The target, the ATP-dependent Clp protease adapter protein ClpS from Alkalispirochaeta: MGRTESPDRAVDRAIRELVQEPKRYRVILHNDNYTTMDFVVEVLRLVFHKSPVESHAIMMKIHKTGQGIVGVYSYDIAATRAARTRSLAKEGGYPLKCTIEEVS

The starting binder, an antibody Fv: VH: QVQLVQSGSELKKPGASVKVSCKASGYTFTKHSLNWVRQAPGQGLEWMGWISTFFGEATYAQGFTGRFVFSLDTSVSTAYLQISSLKAEDTAVYYCAREGQLNWRDSSYYYYLPVWGQGTTVTVSS VL: DIQMTQSPSTLSASVGDRVTITCRASQSIDDWLAWYQQKPGKAPKLLIYKASTLQSGVPSRFSGSGSGTEFTLTISSLQPDDFATYYCQQNWYDPSTFGQGTKLEIK

Backbone model:
Amino acid sequence: MGRTESPDRAVDRAIRELVQEPKRYRVILHNDNYTTMDFVVEVLRLVFHKSPVESHAIMMKIHKTGQGIVGVYSYDIAATRAARTRSLAKEGGYPLKCTIEEVS
Amino acid sequence: QVQLVQSGSELKKPGASVKVSCKASGYTFTKHSLNWVRQAPGQGLEWMGWISTFFGEATYAQGFTGRFVFSLDTSVSTAYLQISSLKAEDTAVYYCAREGQLNWRDSSYYYYLPVWGQGTTVTVSS
Amino acid sequence: DIQMTQSPSTLSASVGDRVTITCRASQSIDDWLAWYQQKPGKAPKLLIYKASTLQSGVPSRFSGSGSGTEFTLTISSLQPDDFATYYCQQNWYDPSTFGQGTKLEIK
Repeated sequence: MGRTESPDRAVDRAIRELVQEPKRYRVILHNDNYTTMDFVVEVLRLVFHKSPVESHAIMMKIHKTGQGIVGVYSYDIAATRAARTRSLAKEGGYPLKCTIEEVS
Repeated sequence: QVQLVQSGSELKKPGASVKVSCKASGYTFTKHSLNWVRQAPGQGLEWMGWISTFFGEATYAQGFTGRFVFSLDTSVSTAYLQISSLKAEDTAVYYCAREGQLNWRDSSYYYYLPVWGQGTTVTVSS
Repeated sequence: DIQMTQSPSTLSASVGDRVTITCRASQSIDDWLAWYQQKPGKAPKLLIYKASTLQSGVPSRFSGSGSGTEFTLTISSLQPDDFATYYCQQNWYDPSTFGQGTKLEIK
């Protein structure tokens, strides 16, 4: 541990870092006939930290196309925000569906 | 009639705390979030942040992340602004303002402030 | 942060005049611009949202135009009730920001 890293070990370390690059996950909100647009916008602003213009654009996409990508995050962040969204929807009595999927 | 009524003026010394109330009436309190806006004497309007009346959680503009706390009591349809460790520069009129109702044809209306409280003057003097 | 710059800072005009107040954004905000009127000792009042849409109950002599970075508020025939300070506001990105204000005074 007290020695300068050799070129071969530097290459190995760089390869390991590339192989270990964190997987990314997209969070998706899905349209339904009961969840209000107001609620969706509030979730986007509060949980996902979206600006007003971003919240409006995503909400309109969900409404128009049936779903919308909210963001792309590491697994831990995506799972936490999805879980928070589902919890808020349950408390509000809304069937809002929030899913995550791996980006490849 | 949709209305926001704020508590009366406050005269405070530096280091004290103040809690401004904003009571809503004429609409369903939890369906419209509130913004707080500051106006120092002779100055323009400054957005402080907003609080979700759906969830009871606040977002603060960067200059307001320390001594300023937004809170709610939904049982009495009232929002609060608390300022701790008051400084002379906190002297201002503080407004609560309700966000517009979301309209799908004109959903951006939601982000503007059609309803304002009358303002609460907080004066901090040594 | 998006800076909102109003001009002029003070405008003197007479009843019946057509007046124009401008607001410039430091970056594009599309049409996410509101105009407010404030009289001394009173809360601001929403006049226009989405750059050009008149709020309910606001007289039709008020109009707004523009998109992107340049916006105008126009009063087609100034009335005594219109002497006030006017603010623009963007709500495109947080933090929301107001212009510094334009004081409209009687000549």

Numbering runs sequentially along each chain. Antibody residues are marked VH or VL, and unmarked residues belong to the target.

The site is mostly helical. VH meets a hydrophobic patch of Phe39, Val43, Leu46 and Leu88, along with the charged Asp38, Glu42, Arg45 and Arg84. Its CDR-H3 loop reaches Met37, Val41 and His56, while VL covers Pro52 and Val53. All structures and binding changes here are computed, and none is confirmed by measurement.

## Round 1: CDR-H2 and CDR-H3

The swaps are VH Ser52→Ile, VH Leu102→Arg and VH Ser108→Thr. The old residues respectively hydrogen-bond to Glu42, rest against Met37 and Asp38, and graze His56. Binding-wise, the variant is predicted to be impaired, so the starting design remains the reference, the best so far. No reliable pose emerges. Isoleucine cannot keep the serine's hydrogen bond, but any of the swaps could be responsible.

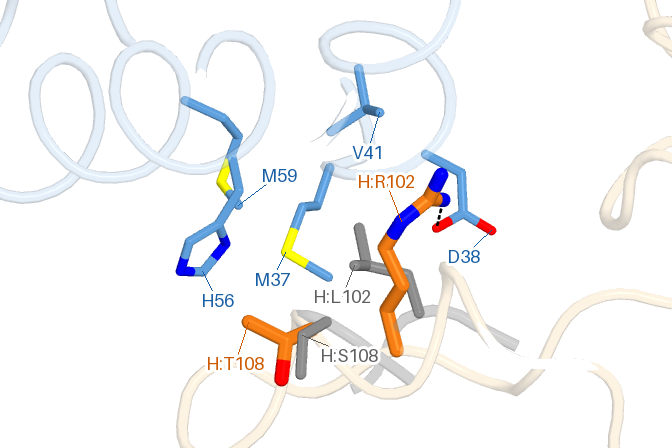
VH Leu102→Arg and VH Ser108→Thr, with old side chains gray, new ones orange, and target residues including Met37, Asp38 and His56 blue. Each close-up shows one of several predicted models, with close polar atoms joined by dashes; only those that persist from model to model count as bonds in the text.

## Round 2: CDR-H1 and CDR-H3

VH His32→Gly and VH Leu34→Met replace residues with no steady target contact, while VH Ser107→Met replaces a hydrogen-bond partner of His56. Against the reference, this trio wins on predicted binding by a wide margin, and all three swaps carry forward as the new reference.

VH Met107 now lies against Met37, which VH Trp104 releases, and the hydrogen bond of VH Tyr111 moves from the Pro52 backbone to His56. A flexible, nonpolar methionine plausibly suits Met37, though the CDR-H1 swaps may contribute by reshaping their loop.

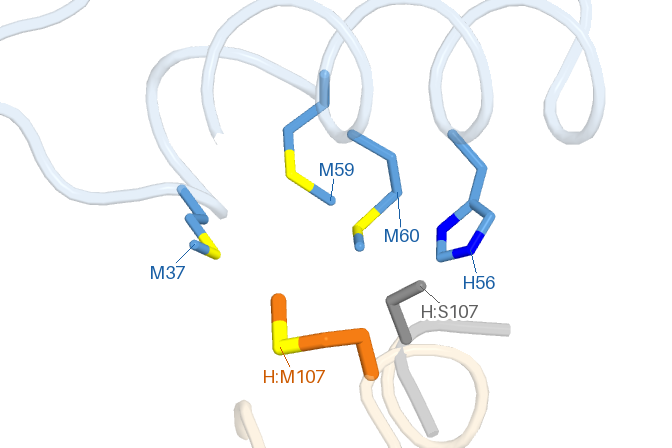
VH Ser107→Met with Met37, His56, Met59 and Met60.

## Round 3: Two rings and a threonine

VH Phe54→Pro, VH Thr59→Ala and VH Tyr110→Glu come together. The phenylalanine touches Asp38, Phe39 and Glu42, the threonine brushes Leu46, and the tyrosine meets Asp38 and Val41 while hydrogen-bonding to Glu42. All told, the variant is expected to bind far more weakly. Its pose is uncertain, but lost packing and a new carboxylate beside two target acids are both plausible costs.

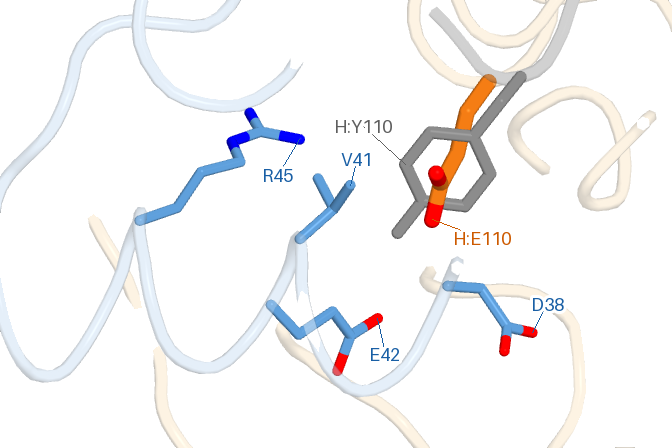
VH Tyr110→Glu, overlaid on the reference pose, with Asp38, Val41, Glu42 and Arg45.

## Round 4: VH Phe55→His

VH Phe55→His alters a ring nestled against Phe39, Glu42, Val43, Leu46 and Leu88. For this swap, computed binding is much lower, and the antibody cannot be placed reliably. Histidine is aromatic too, but probably too small and polar for this mostly hydrophobic patch.

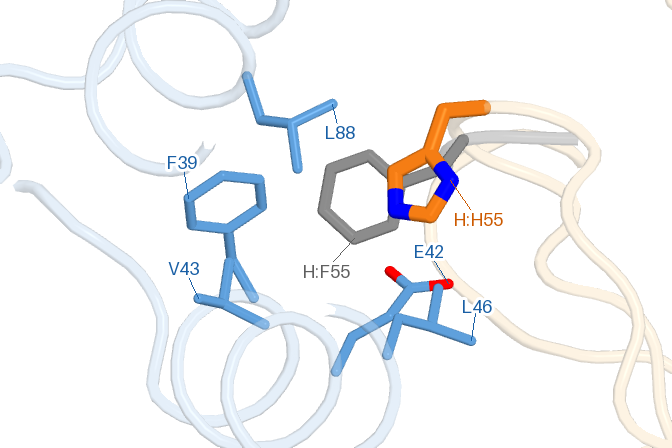
VH Phe55→His with Phe39, Val43, Leu46 and Leu88.

## Round 5: CDR-H2 and CDR-L3

VH Phe55→His returns at the hydrophobic patch, joined by VH Ser52→Asn at the Glu42 hydrogen bond and VL Tyr93→Val at a contact with Ser51 and Val53. The predicted verdict is a large loss, with no dependable pose. The histidine is costly by itself, so little can be inferred about its companions.

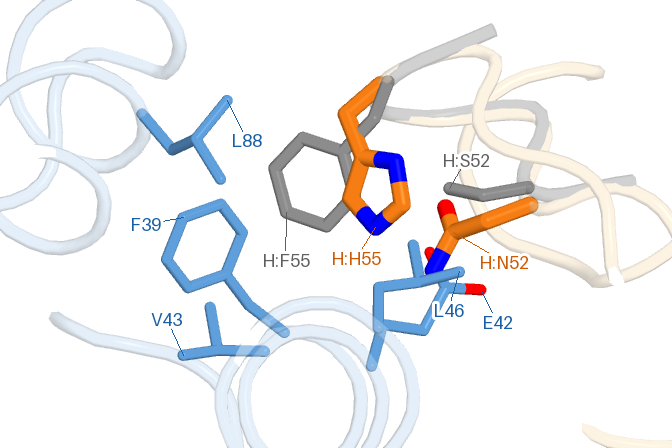
VH Phe55→His and VH Ser52→Asn, overlaid on the reference pose, with Phe39, Glu42 and Leu46.

## Round 6: Across the VH loops

VH Ser33→Tyr, VH Phe55→Leu and VH Glu99→Ser replace, in order, a hydrogen-bond partner of Glu42, the ring on the hydrophobic patch and a salt-bridge partner of Arg45. The variant's modelled binding falls far short of the reference. Its contacts are unresolved; crowding, poorer packing and the missing charge pair could each contribute.

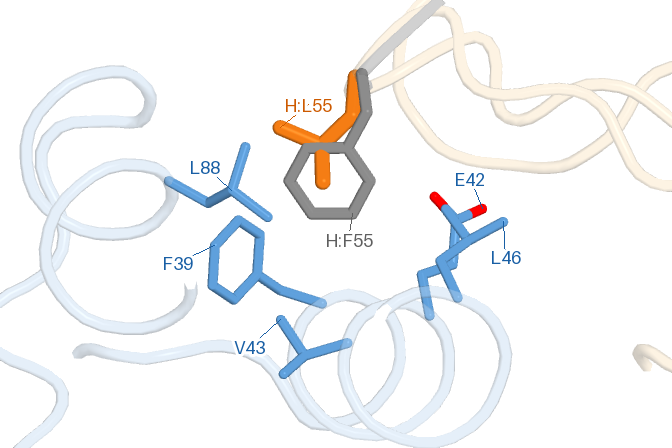
VH Phe55→Leu, overlaid on the reference pose, with Phe39, Val43, Leu46 and Leu88.

## Round 7: CDR-H3 and CDR-L3

The swaps are VH Ser108→Phe, VH Tyr111→Arg and VL Tyr93→Leu. The serine skims His56, the VH tyrosine hydrogen-bonds to His56 and sits against Val41 and Pro52, and the VL tyrosine covers Ser51 and Val53. Binding-wise, the prediction is an impaired variant.

The antibody adopts a different pose. VH Arg111 forms a salt bridge with Asp38, VH Phe108 finds no steady partner, and VL Leu93 only grazes His56. The new charge pair apparently fails to repay the lost aromatic contacts.

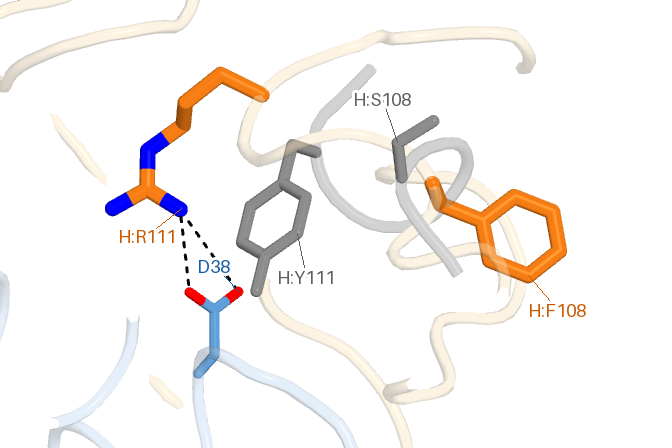
VH Tyr111→Arg and VH Ser108→Phe with Asp38, the reference antibody overlaid on the new pose.

## Round 8: VH Ser33→Phe

VH Ser33→Phe exchanges a hydroxyl bonded to Glu42 for a ring. Against the reference, it loses on predicted binding.

The ring leans on Glu42 and Arg45, and the VH Gly32 backbone gains a hydrogen bond to Glu42. However, VH Ser52 loses its bond to Glu42, VH Tyr111 loses its bond to His56, and VH Tyr110 leaves Asp38. The added bulk seems to unsettle more than it secures.

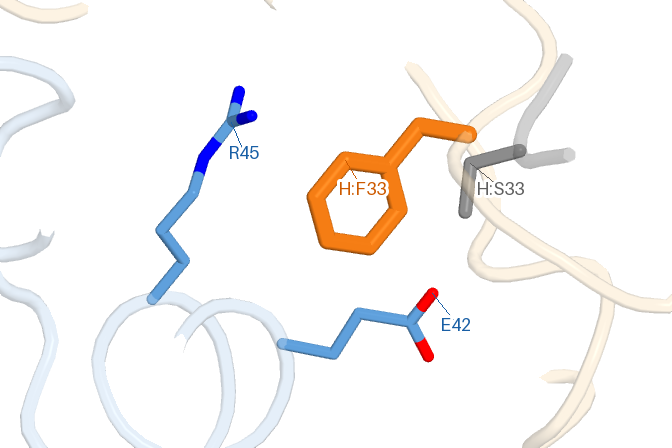
VH Ser33→Phe with Glu42 and Arg45.

## Round 9: VL Trp32→Arg

VL Trp32→Arg replaces an indole spanning Pro52, Val53 and His56. All told, the variant is predicted to bind much more weakly. No clear pose results, but a broad ring presumably covers proline and valine better than a flexible, charged chain does.

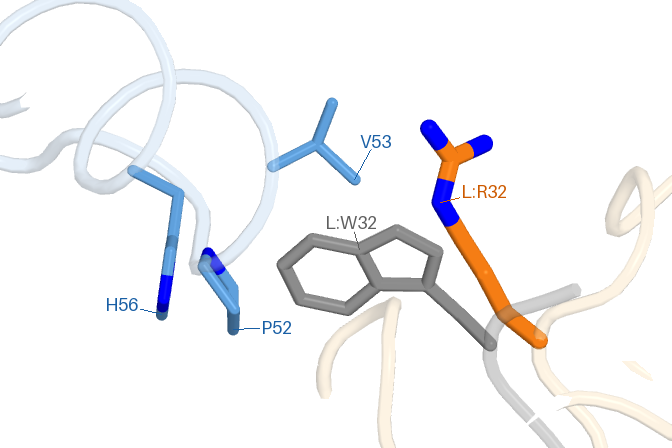
VL Trp32→Arg with Pro52, Val53 and His56.

## Round 10: VH Phe55→Arg

VH Phe55→Arg changes the ring touching the hydrophobic patch and Glu42. For this swap, expected binding is far lower, and the pose is unsettled. Although Glu42 is near, burying a charge among nonpolar residues probably costs more than any pairing returns.

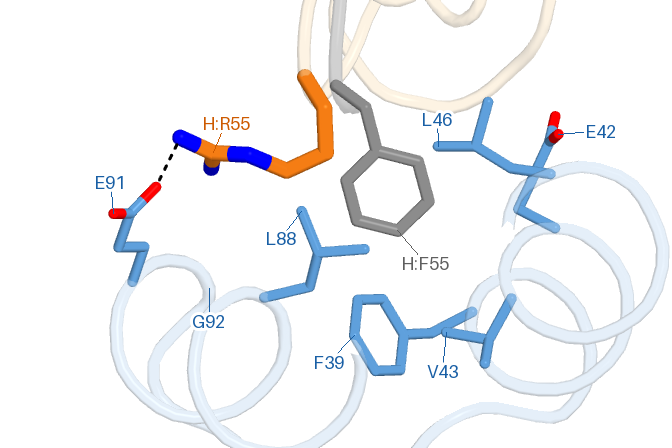
VH Phe55→Arg with Phe39, Glu42, Leu46, Leu88 and Glu91.

## Round 11: Serine, glutamate and tryptophan

VH Ser52→Thr, VH Glu99→Asp and VL Trp32→Met alter the respective partners of Glu42, Arg45 and the surface around Pro52. The computed verdict is a large loss, without a trustworthy pose. Each swap keeps its broad character (hydroxyl, acid or hydrophobe), which suggests that shape or reach matters for at least one of them.

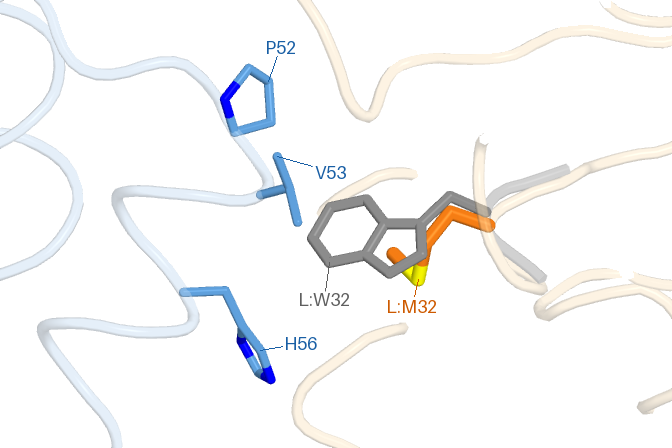
VL Trp32→Met, overlaid on the reference pose, with Pro52, Val53 and His56.

## Round 12: VH Tyr111→Ser

VH Tyr111→Ser shortens a residue that lies along Val41, Pro52 and His56 and hydrogen-bonds to the last. The variant greatly underperforms the reference in predicted binding. Its contacts are uncertain, but serine likely offers too little surface and holds its hydroxyl too far from His56.

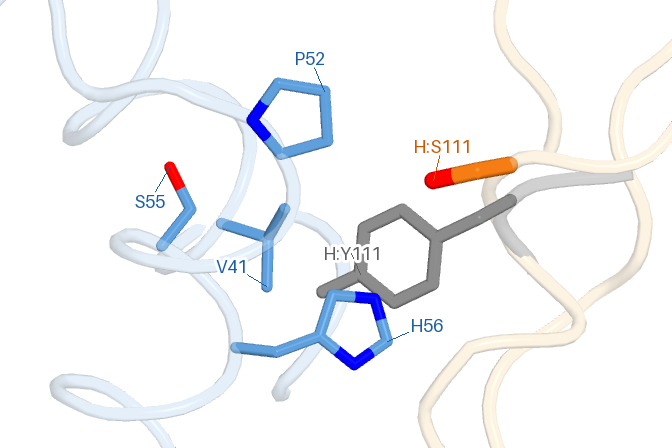
VH Tyr111→Ser with Val41, Pro52, Ser55 and His56.

## Round 13: VL Asn91→Asp

VL Asn91→Asp adds a charge to a residue that just brushes Pro52. Binding-wise, the variant is modelled as severely impaired, with no reliable pose. So slight a contact does not explain the result, though the cost of partly burying a charge is one possibility.

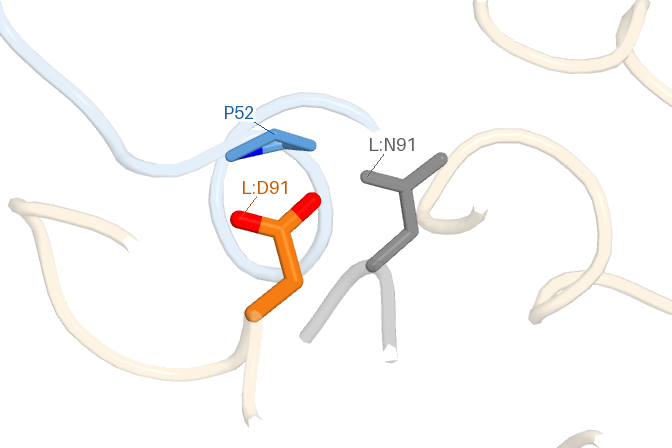
VL Asn91→Asp with Pro52.

## Round 14: CDR-H1 and the VL loops

VH Ser33→Tyr replaces a partner of Glu42, VL Trp32→Leu the ring over Pro52, Val53 and His56, and VL Pro95→Gly a residue without lasting target contact. Against the reference, the set is predicted to lose heavily on binding. With the pose undetermined, crowding, reduced packing and a looser loop all remain candidate causes.

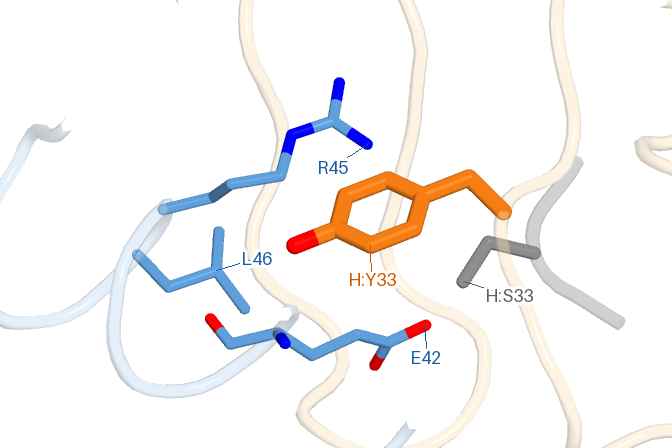
VH Ser33→Tyr, overlaid on the reference pose, with Glu42, Arg45 and Leu46.

## Round 15: VH Phe54→Gly

VH Phe54→Gly removes the side chain resting on Asp38, Phe39 and Glu42. All told, the variant is computed to bind far more weakly, and no firm pose is found. Glycine probably leaves this surface uncovered and may loosen the loop.

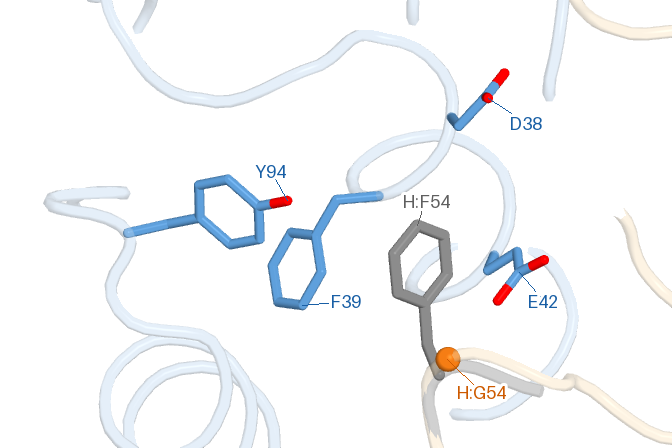
VH Phe54→Gly with Asp38, Phe39, Glu42 and Tyr94.

## Round 16: VH Phe54→Arg

VH Phe54→Arg replaces the same ring beside Asp38, Phe39 and Glu42. For this swap, predicted binding is higher, and the variant becomes the reference. The arginine forms salt bridges with Asp38 and Glu42 while still touching Phe39. Its long chain likely preserves packing, and its positive tip complements acids that phenylalanine merely covers.

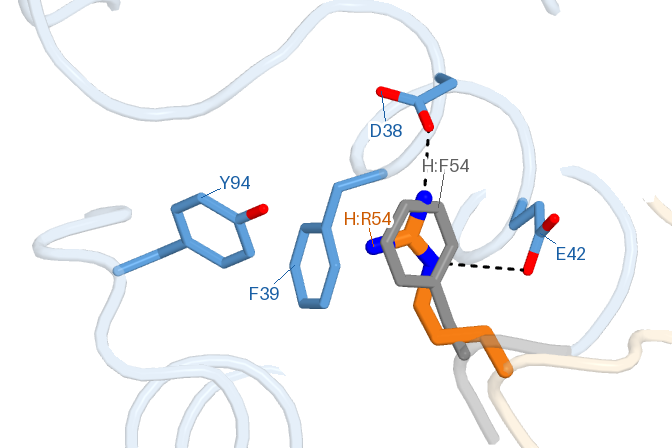
VH Phe54→Arg with Asp38, Phe39, Glu42 and Tyr94.

## What the target wants

The best design carries VH His32→Gly, VH Leu34→Met, VH Phe54→Arg and VH Ser107→Met. Its predicted binding far exceeds that of the start, and its interface is modelled with moderate confidence.

Its sequence: VH: QVQLVQSGSELKKPGASVKVSCKASGYTFTKGSMNWVRQAPGQGLEWMGWISTRFGEATYAQGFTGRFVFSLDTSVSTAYLQISSLKAEDTAVYYCAREGQLNWRDMSYYYYLPVWGQGTTVTVSS VL: DIQMTQSPSTLSASVGDRVTITCRASQSIDDWLAWYQQKPGKAPKLLIYKASTLQSGVPSRFSGSGSGTEFTLTISSLQPDDFATYYCQQNWYDPSTFGQGTKLEIK

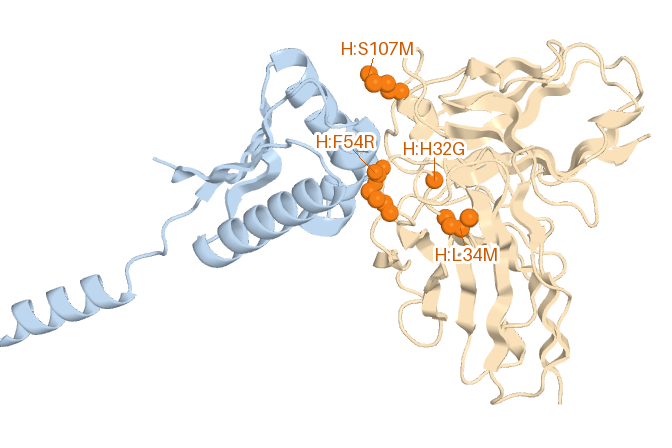
The whole final complex, with the target pale blue, the antibody pale orange and side chains that differ from the start as orange spheres.

The predictions favor different chemistry at two adjacent positions: arginine at VH 54, facing Asp38 and Glu42, and phenylalanine at VH 55, on the hydrophobic patch. They also favor large aromatics at VH 111 and VL 32 around Pro52 and His56, and a small hydrogen-bond donor at VH 33 beside Glu42.

Support is less direct for VH Met107 against Met37 and Met60, VH Ser52 at Glu42, VH Glu99 opposite Arg45, and the rings of VH Tyr110 and VL Tyr93, because these positions change only alongside others. The methionine is best kept together with VH Gly32 and VH Met34.

The predictions disfavor polar or charged residues at VH 55, arginine at VL 32, an acid at VL 91, bulk at VH 33, and very short side chains at VH 54 or VH 111. Added charge appears useful where it meets an opposite charge and preserves the nonpolar packing around it.